# Nanobody design against UPF0310 protein SMU_442

The site on the bacterial UPF0310 protein SMU_442 posed a problem of mixed chemistry. Much of it was built from loops, with hydrophobic side chains lying among polar and charged ones. A binder has to cover such a surface without stripping water from polar groups and leaving them unpaired.

Target sequence: MVKFWVGVVSENHVKRGVDGGFCQVCHGKGGPLRRMKKGDYLLYYSPKIALDSNQKLQAFTAAGKMKDDRVYQFEMAPDFIPFRRDVEYYRSVQPCPIETARQHPDWKTYASQLRYGHFEVSRDFFMYIFNAMKLE

Starting nanobody sequence: EVQLVESGGGLVQTGDSLRLSCAASGSDISLYDIAWFRQAPGKQRELVARVRYSGSLTYADFAKVRFTISRDTAKQTVYLQMSSLRPEDTAVYYCAVLDMFFVYWGQGTQVTVSS

A model of the two together, with the target as the first chain:
């Protein structure tokens, strides 16, 4: 059964992942990535524009589907090799602000899980956010 | 954007100590992993030491006993204290910010250890 996931990632990191067709969550750990299967969906929530930004964003900023089951490491520097998975991202989306998410009856449950950085959500919640992100 | 400036390198003798400094601007280094790397002529760049955003430390085997990495977030500076220096420690030493999606490098500082 296809599962739906949220990852908590700053907007600048989301943009890098979308440009590269990959995801990293939980500071580049492999465990969270292994829980997802090919065809599962990933929705990014970005609390900030960047980790060191004082400017809050608090919006869902990208969505995609796991392209395959491969969890692999990518060498960004010697001995700095975060885990990645490849993602087919939807190209034409707009941010969905947290104010829209707060209208969903399950928001209080998921809000408490944001601190974990990666967690499963219902199909109904995912579709609710994704429909708000679709252009037109 | 993060900018990194290394300093403190130079010519020293075997057995000497040096303290390298890496001054960061454009970002709060407490949010990132910061690391020292080195590259000797004809060799690949290698990790020397890393301080994780959590404060955890990692050292290469050759550095575990003789080198200490530390961080001063108030000064936005990361240090590498090197002691008991040997000729094989001769290299350009680089500071790097290890953002999970980006790597930012400094220009490097030369350390030369004579016999």
């Amino acid at each position: 059964m296809v599962k739906f996931w949220v990852g908590v990632v700053s907007e600048n990191h989301v943009k890098r992942g979308v440009d590269g067709g990959f995801c990293q969550v939980c500071h580049g750990k492999g465990g969270p990535l292994r829980r997802m299967k090919k065809g599962d969906y990933l929705l990014y929530y970005s609390p900030k524009i960047a980790l060191d930004s004082n400017q809050k964003l608090q919006a869902f900023t990208a969505a995609g589907k796991m392209k395959d089951d491969r969890v692999y490491q990518f060498e960004m520097a010697p001995d700095f090799i975060p885990f990645r998975r490849d993602v087919e991202y939807y190209r034409s989306v707009q941010p969905c602000p947290i104010e829209t998410a707060r209208q969903h009856p399950d928001w209080k449950t998921y809000a408490s899980q944001l601190r974990y950085g990666h967690f499963e959500v219902s199909r109904d919640f995912f579709m609710y956010i994704f429909n708000a992100m679709k252009l037109e | 954007e993060v900018q990194l400036v290394e300093s403190g390198g130079g010519l020293v003798q075997t057995g000497d100590s040096l303290r390298l400094s890496c001054a960061a601007s454009g970002s709060d280094i407490s949010l990132y992993d910061i690391a020292w790397f080195r590259q000797a002529p004809g060799k690949q760049r290698e990790l020397v030491a890393r301080v994780r955003y959590s404060g955890s430390l990692t050292y290469a085997d050759f550095a575990k006993v003789r080198f200490t990495i530390s961080r001063d977030t108030a000064k936005q500076t990361v240090y590498l204290q090197m002691s008991s220096l040997r000729p094989e420690d001769t290299a350009v030493y680089y500071c790097a910010v290890l953002d999970m999606f980006f790597v930012y490098w400094g220009q490097g500082t030369q350390v030369t250890v004579s016999s």

All structures and effects on binding described here were computed, and none was measured. Numbering runs sequentially along each chain and follows no antibody scheme. Every substitution was made in the binder.

## 1. F102->D

F102->D, in CDR3, gave a predicted loss against the starting design. Neither nanobody could be placed reliably on the target, so no contact explained the cost of exchanging an aromatic ring for a carboxylate. The start remained the running best.

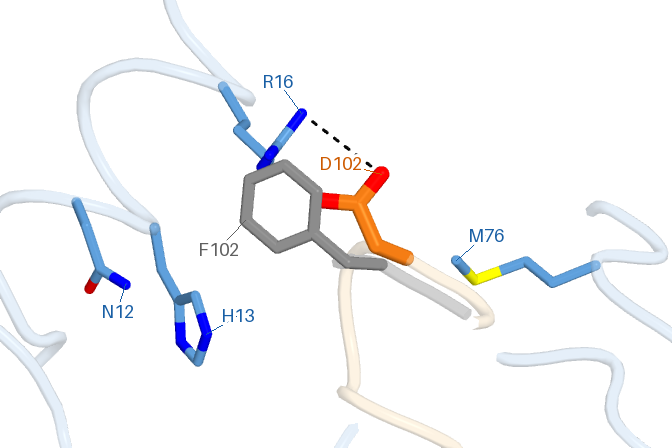
F102->D is shown with the old side chain in gray, the new one in orange, and target N12, H13, R16 and M76 in blue. The close-ups each come from a single predicted structure, whose polar contacts are dashed; the discussion ignores those that don't recur across predictions.

## 2. D99->T/F101->H

The CDR3 mutant D99->T/F101->H was a poorer predicted binder than the start. It removed a negative charge and made a nearby ring more polar. Its position on the target was still uncertain, and the two effects could not be separated.

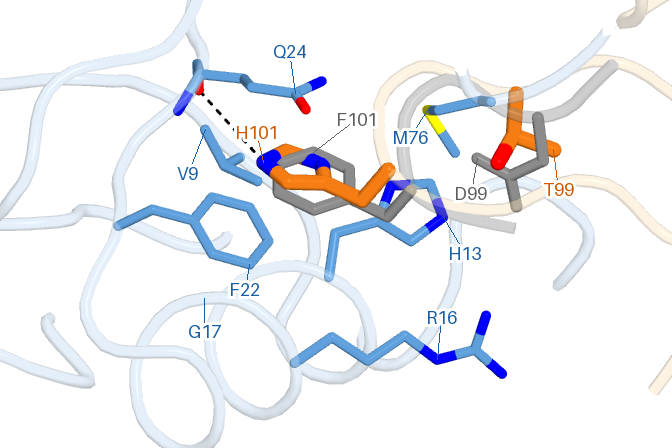
D99->T/F101->H is shown with target residues including H13, R16, F22 and Q24.

## 3. M100->Q/F102->Y

M100->Q/F102->Y was predicted to be deleterious, leaving the start in place. Both substitutions added polar groups to hydrophobic CDR3 positions, but without a dependable model of the complex, the structural cause stayed unknown.

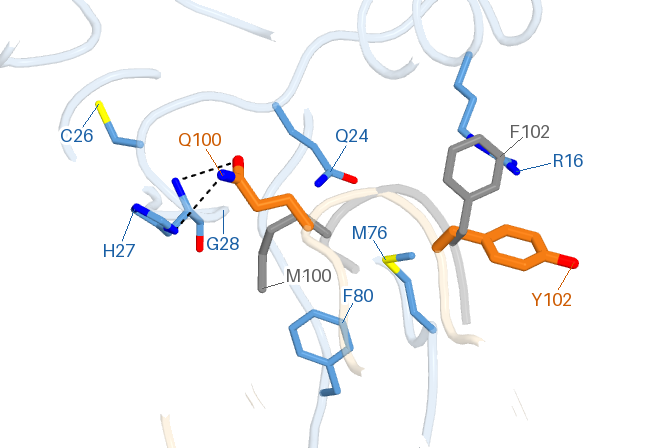
M100->Q/F102->Y appears with target residues including R16, Q24, H27 and F80.

## 4. D99->Y/F101->W

D99->Y/F101->W brought a predicted gain and became the running best. A defined binding mode emerged, with binder Y99 lying against target H13 and L51. Binder W101 nestled among target V9, H13, R16, G17, F22 and Q24, and made a backbone hydrogen bond to R16.

The indole probably filled this partly polar surface better than a phenyl ring, although the comparison could not divide credit between the substitutions.

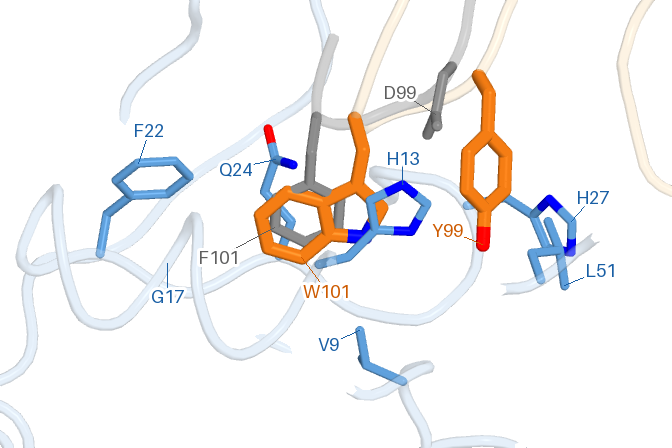
D99->Y/F101->W is drawn with target residues including V9, H13, F22, Q24 and L51.

## 5. G26->S/L31->V

In CDR1, G26->S/L31->V produced a predicted loss and was dropped. Binder G26 had only grazed target D52, whereas S26 hydrogen-bonded to it. Binder V31 kept the leucine's contact with target L51 and also reached D52, which gained hydrogen bonds from binder S27 and Y32.

These added contacts did not explain the loss. Burying a carboxylate can cost more than new hydrogen bonds repay, and replacing glycine can strain a loop, but neither cause was established.

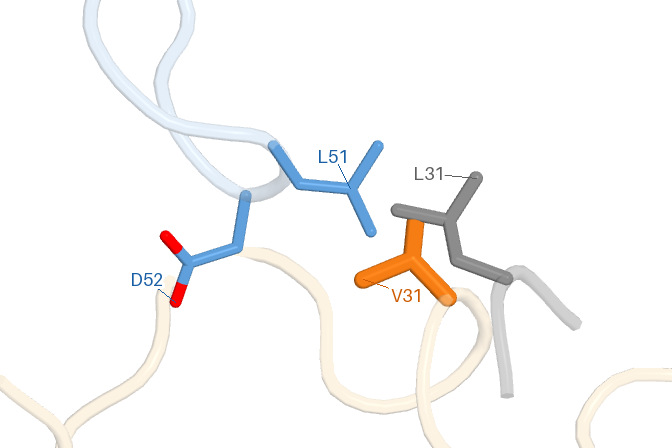
L31->V is shown beside target L51 and D52.

## 6. Y99->D/M100->P

Y99->D/M100->P was predicted to be beneficial and was carried forward. The restored aspartate traded tyrosine's packing against target H13 and L51 for a hydrogen bond to H13.

Like the methionine, binder P100 contacted target H27 and G28 and formed a backbone hydrogen bond to Q24. Its other packing shifted from target Q24 and V25 to F80 and P82. Elsewhere, binder F102 gained contact with target R16, while binder L47 left target D79. Proline may have stiffened CDR3 in a suitable shape, though its contribution was not isolated.

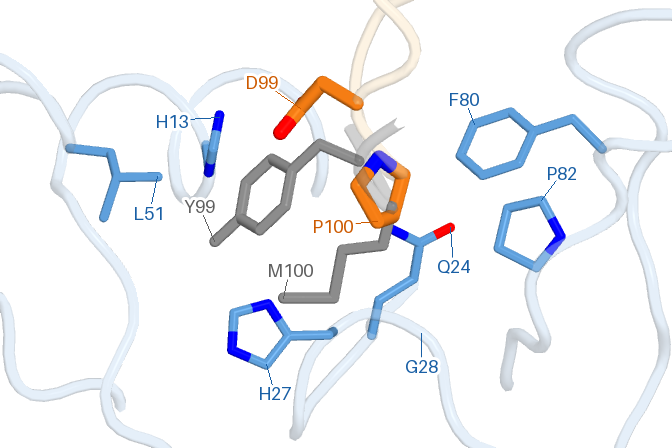
Y99->D/M100->P appears with target residues including H13, Q24, H27, F80 and P82.

## 7. P100->M/W101->N

A large predicted loss followed P100->M/W101->N. In the running best, these positions had covered the target from V9 and F22 across to F80 and P82, but the mutant had no reliable placement. Methionine had been compatible with a defined complex when tryptophan was its neighbour, which suggested that small, polar asparagine could not replace the indole. Losing proline may have added to the cost.

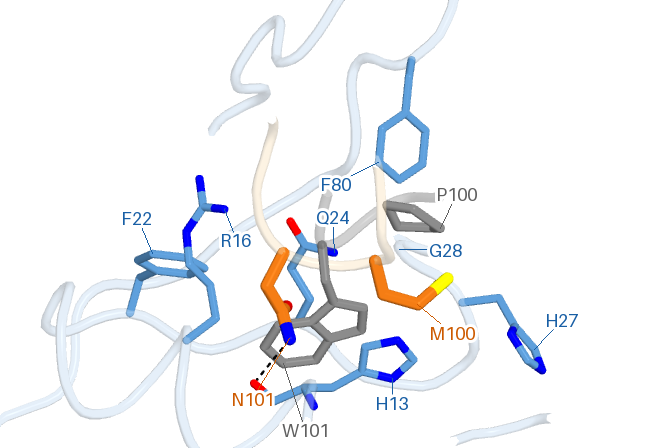
P100->M/W101->N is drawn with target residues including H13, F22, Q24, H27 and F80.

## 8. L98->S

The CDR3 substitution L98->S made a poorer predicted binder. Serine still touched target F80, as leucine had, but binder P100 lost its contact with that ring. Binder A35 now met F80, and binder L47 and R50 engaged target D79. The interface seemed to have shifted around the smaller, polar side chain without making up for leucine's hydrophobic bulk.

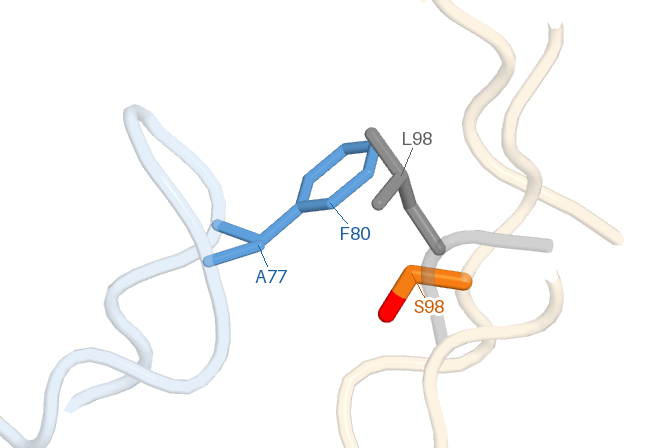
L98->S is shown with target A77 and F80.

## 9. D99->A/P100->Y

D99->A/P100->Y was predicted to be strongly deleterious. Alanine gave up the hydrogen bond to target H13 and only brushed H13 and F80. Binder Y100 retained the backbone hydrogen bond to target Q24 and the packing against H27 and F80, but lost G28 and P82. Either the missing polar partner or a poor fit of the bulkier ring could have been responsible.

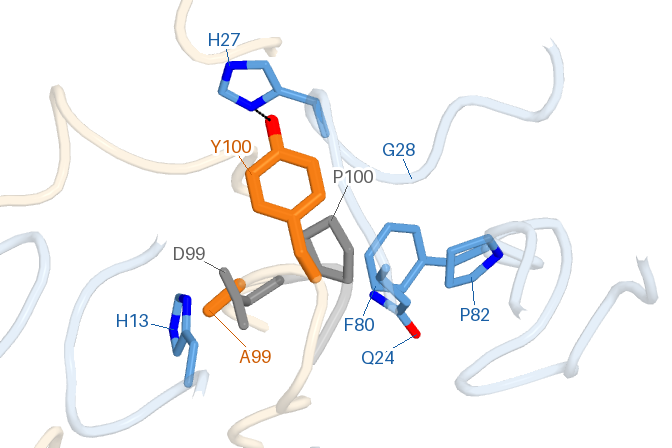
D99->A/P100->Y appears with target H13, Q24, H27, G28, F80 and P82.

## 10. D99->G/P100->E

With D99->G/P100->E, the predicted loss was large. The running best's hydrogen bonds to target H13 and Q24 gave way to a complex too uncertain to interpret. Adding glycine while removing proline probably loosened CDR3, and glutamate may have been ill suited to the nonpolar surface of target F80 and P82.

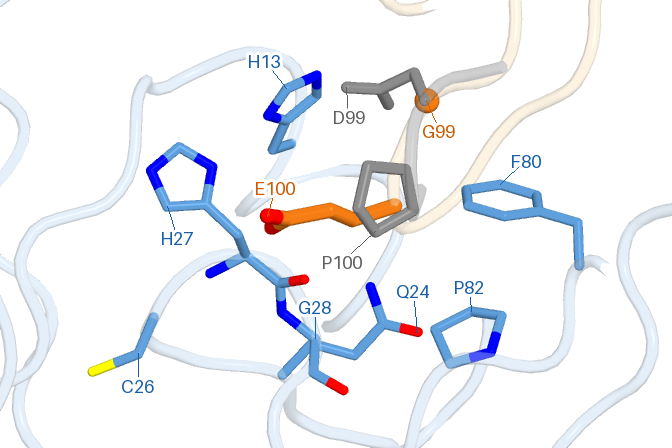
D99->G/P100->E is laid onto the earlier design's pose, with target residues including H13, Q24, F80 and P82.

## 11. L31->P/F102->H

L31->P/F102->H was predicted to be neutral and was not kept. Binder L31 had rested on target D52, while P31 made only glancing contact with target L51. Binder H102 lost the phenylalanine's packing against target H13 but stayed against R16 and hydrogen-bonded to it. Binder V103 parted from target A77. The substitutions may each have mattered little, or their effects may have cancelled.

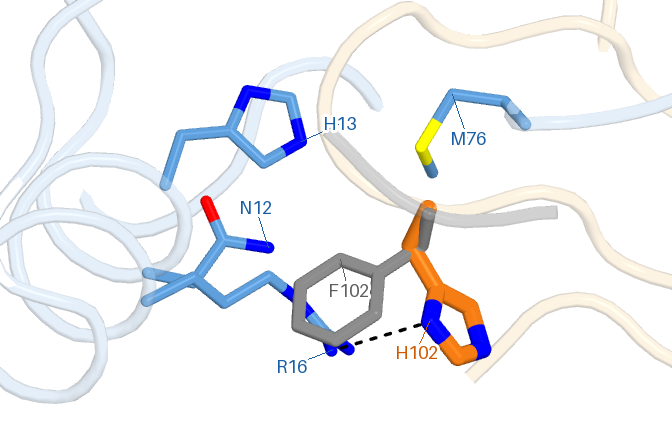
F102->H is drawn with target N12, H13, R16 and M76.

## 12. L98->I

L98->I yielded a far poorer predicted binder. Isoleucine preserved contact with target F80, but binder V103 lost both target A77 and F80. The A77 contact had also disappeared in a neutral mutant, making F80 the likelier concern. Isoleucine matches leucine in size but branches closer to the backbone, which may have distorted CDR3 and displaced V103.

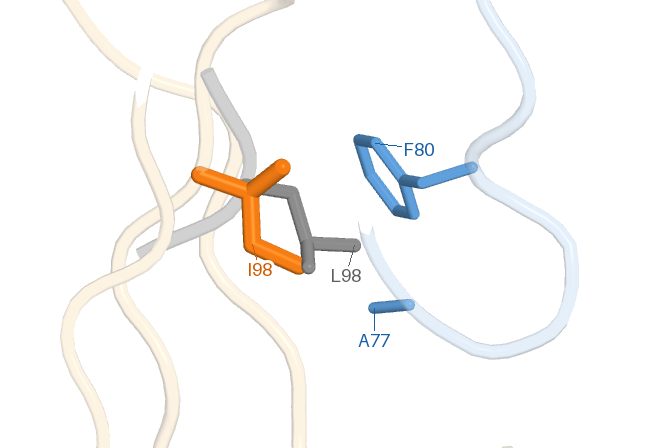
L98->I is shown beside target A77 and F80.

## 13. F102->M

F102->M left predicted binding essentially unchanged, and phenylalanine was retained. Methionine kept the contact with target R16 but not H13, and binder V103 again lost target A77. An aromatic ring thus appeared dispensable here, perhaps because a flexible, uncharged chain could lie along the arginine equally well.

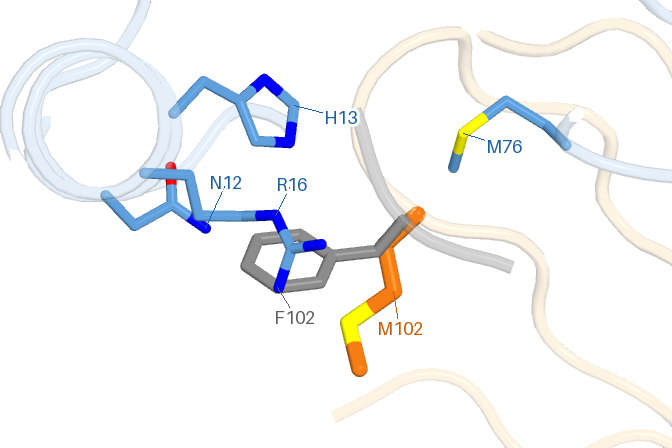
F102->M appears with target N12, H13, R16 and M76.

## 14. G26->N/L98->T

G26->N/L98->T led to a large predicted loss. Binder G26 had sat at the edge of target D52, and binder L98 against target F80, but the mutant could not be positioned with confidence. Threonine branches near the backbone as isoleucine does, so it may have caused a similar problem. A contribution from replacing the glycine could not be excluded.

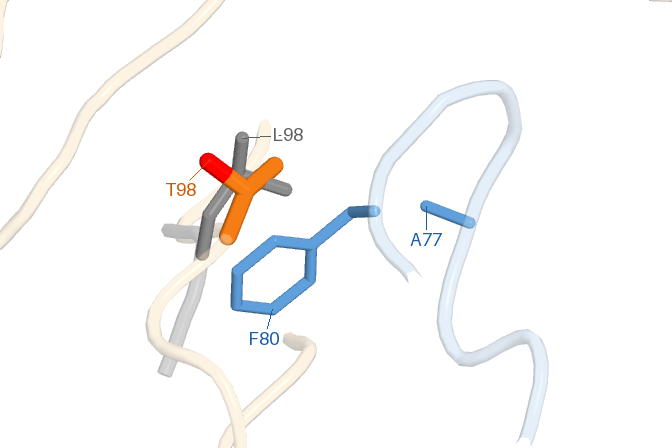
L98->T is laid onto the earlier design's pose, beside target A77 and F80.

## 15. L31->Y

L31->Y gave a better predicted binder and became the running best. Where leucine had contacted only target D52, tyrosine spanned L51 and D52. Binder V103 lost target A77 without preventing the gain. The broad ring probably covered this target loop more fully. Valine had also reached both residues, in a paired mutant with a predicted loss, so merely touching them did not guarantee an improvement.

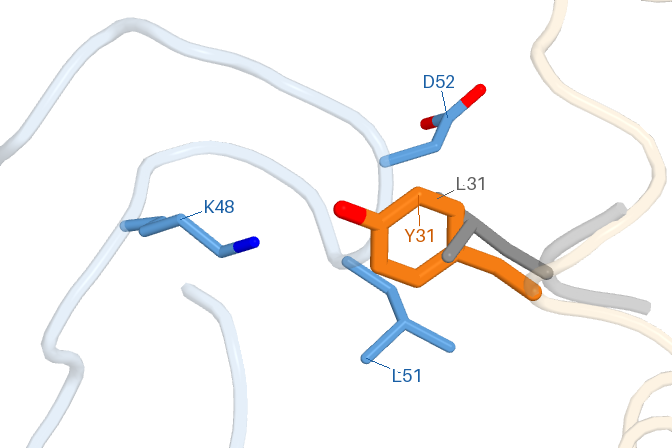
L31->Y is drawn with target K48, L51 and D52.

## The resulting design and the target's preferences

The best design overall was mutant 15, which differed from the start by L31->Y/M100->P/F101->W. It was a far better predicted binder than the start, although its interface was modelled with only moderate confidence.

Final sequence: EVQLVESGGGLVQTGDSLRLSCAASGSDISYYDIAWFRQAPGKQRELVARVRYSGSLTYADFAKVRFTISRDTAKQTVYLQMSSLRPEDTAVYYCAVLDPWFVYWGQGTQVTVSS

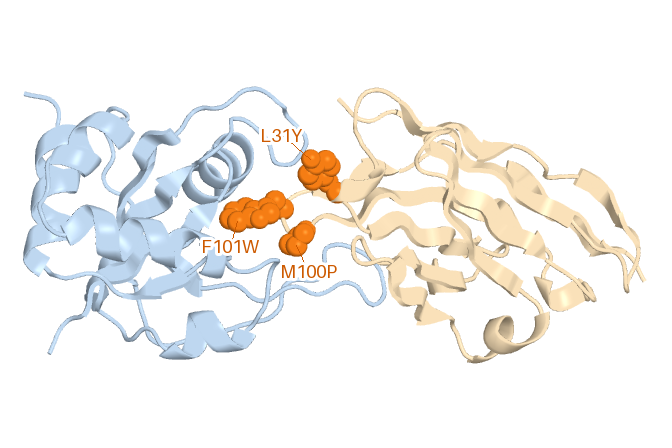
The whole final complex is shown with the target in pale blue, the binder in pale orange, and side chains that differ from the start as orange spheres.

The predictions favored an interface centred on CDR3. Its core was leucine at 98 against target F80, aspartate at 99 hydrogen-bonded to target H13, and compact proline at 100 against target H27, G28, F80 and P82. Beside these, a large aromatic at 101, tryptophan, covered the surface around target V9 and F22 and also hydrogen-bonded to H13.

Around that core, tyrosine was favored at binder position 31, joining binder Y32 over target L51 and D52. Binder position 102 was more permissive, accepting phenylalanine or methionine against target R16. Framework residues F37 and W105 met target P78 but were never varied.

The predictions argued against shrinking binder L98 or moving its branch toward the backbone, and against aspartate at 102. Less directly, paired substitutions disfavored a small polar residue at 101, replacing G26, or abandoning D99 and P100 together.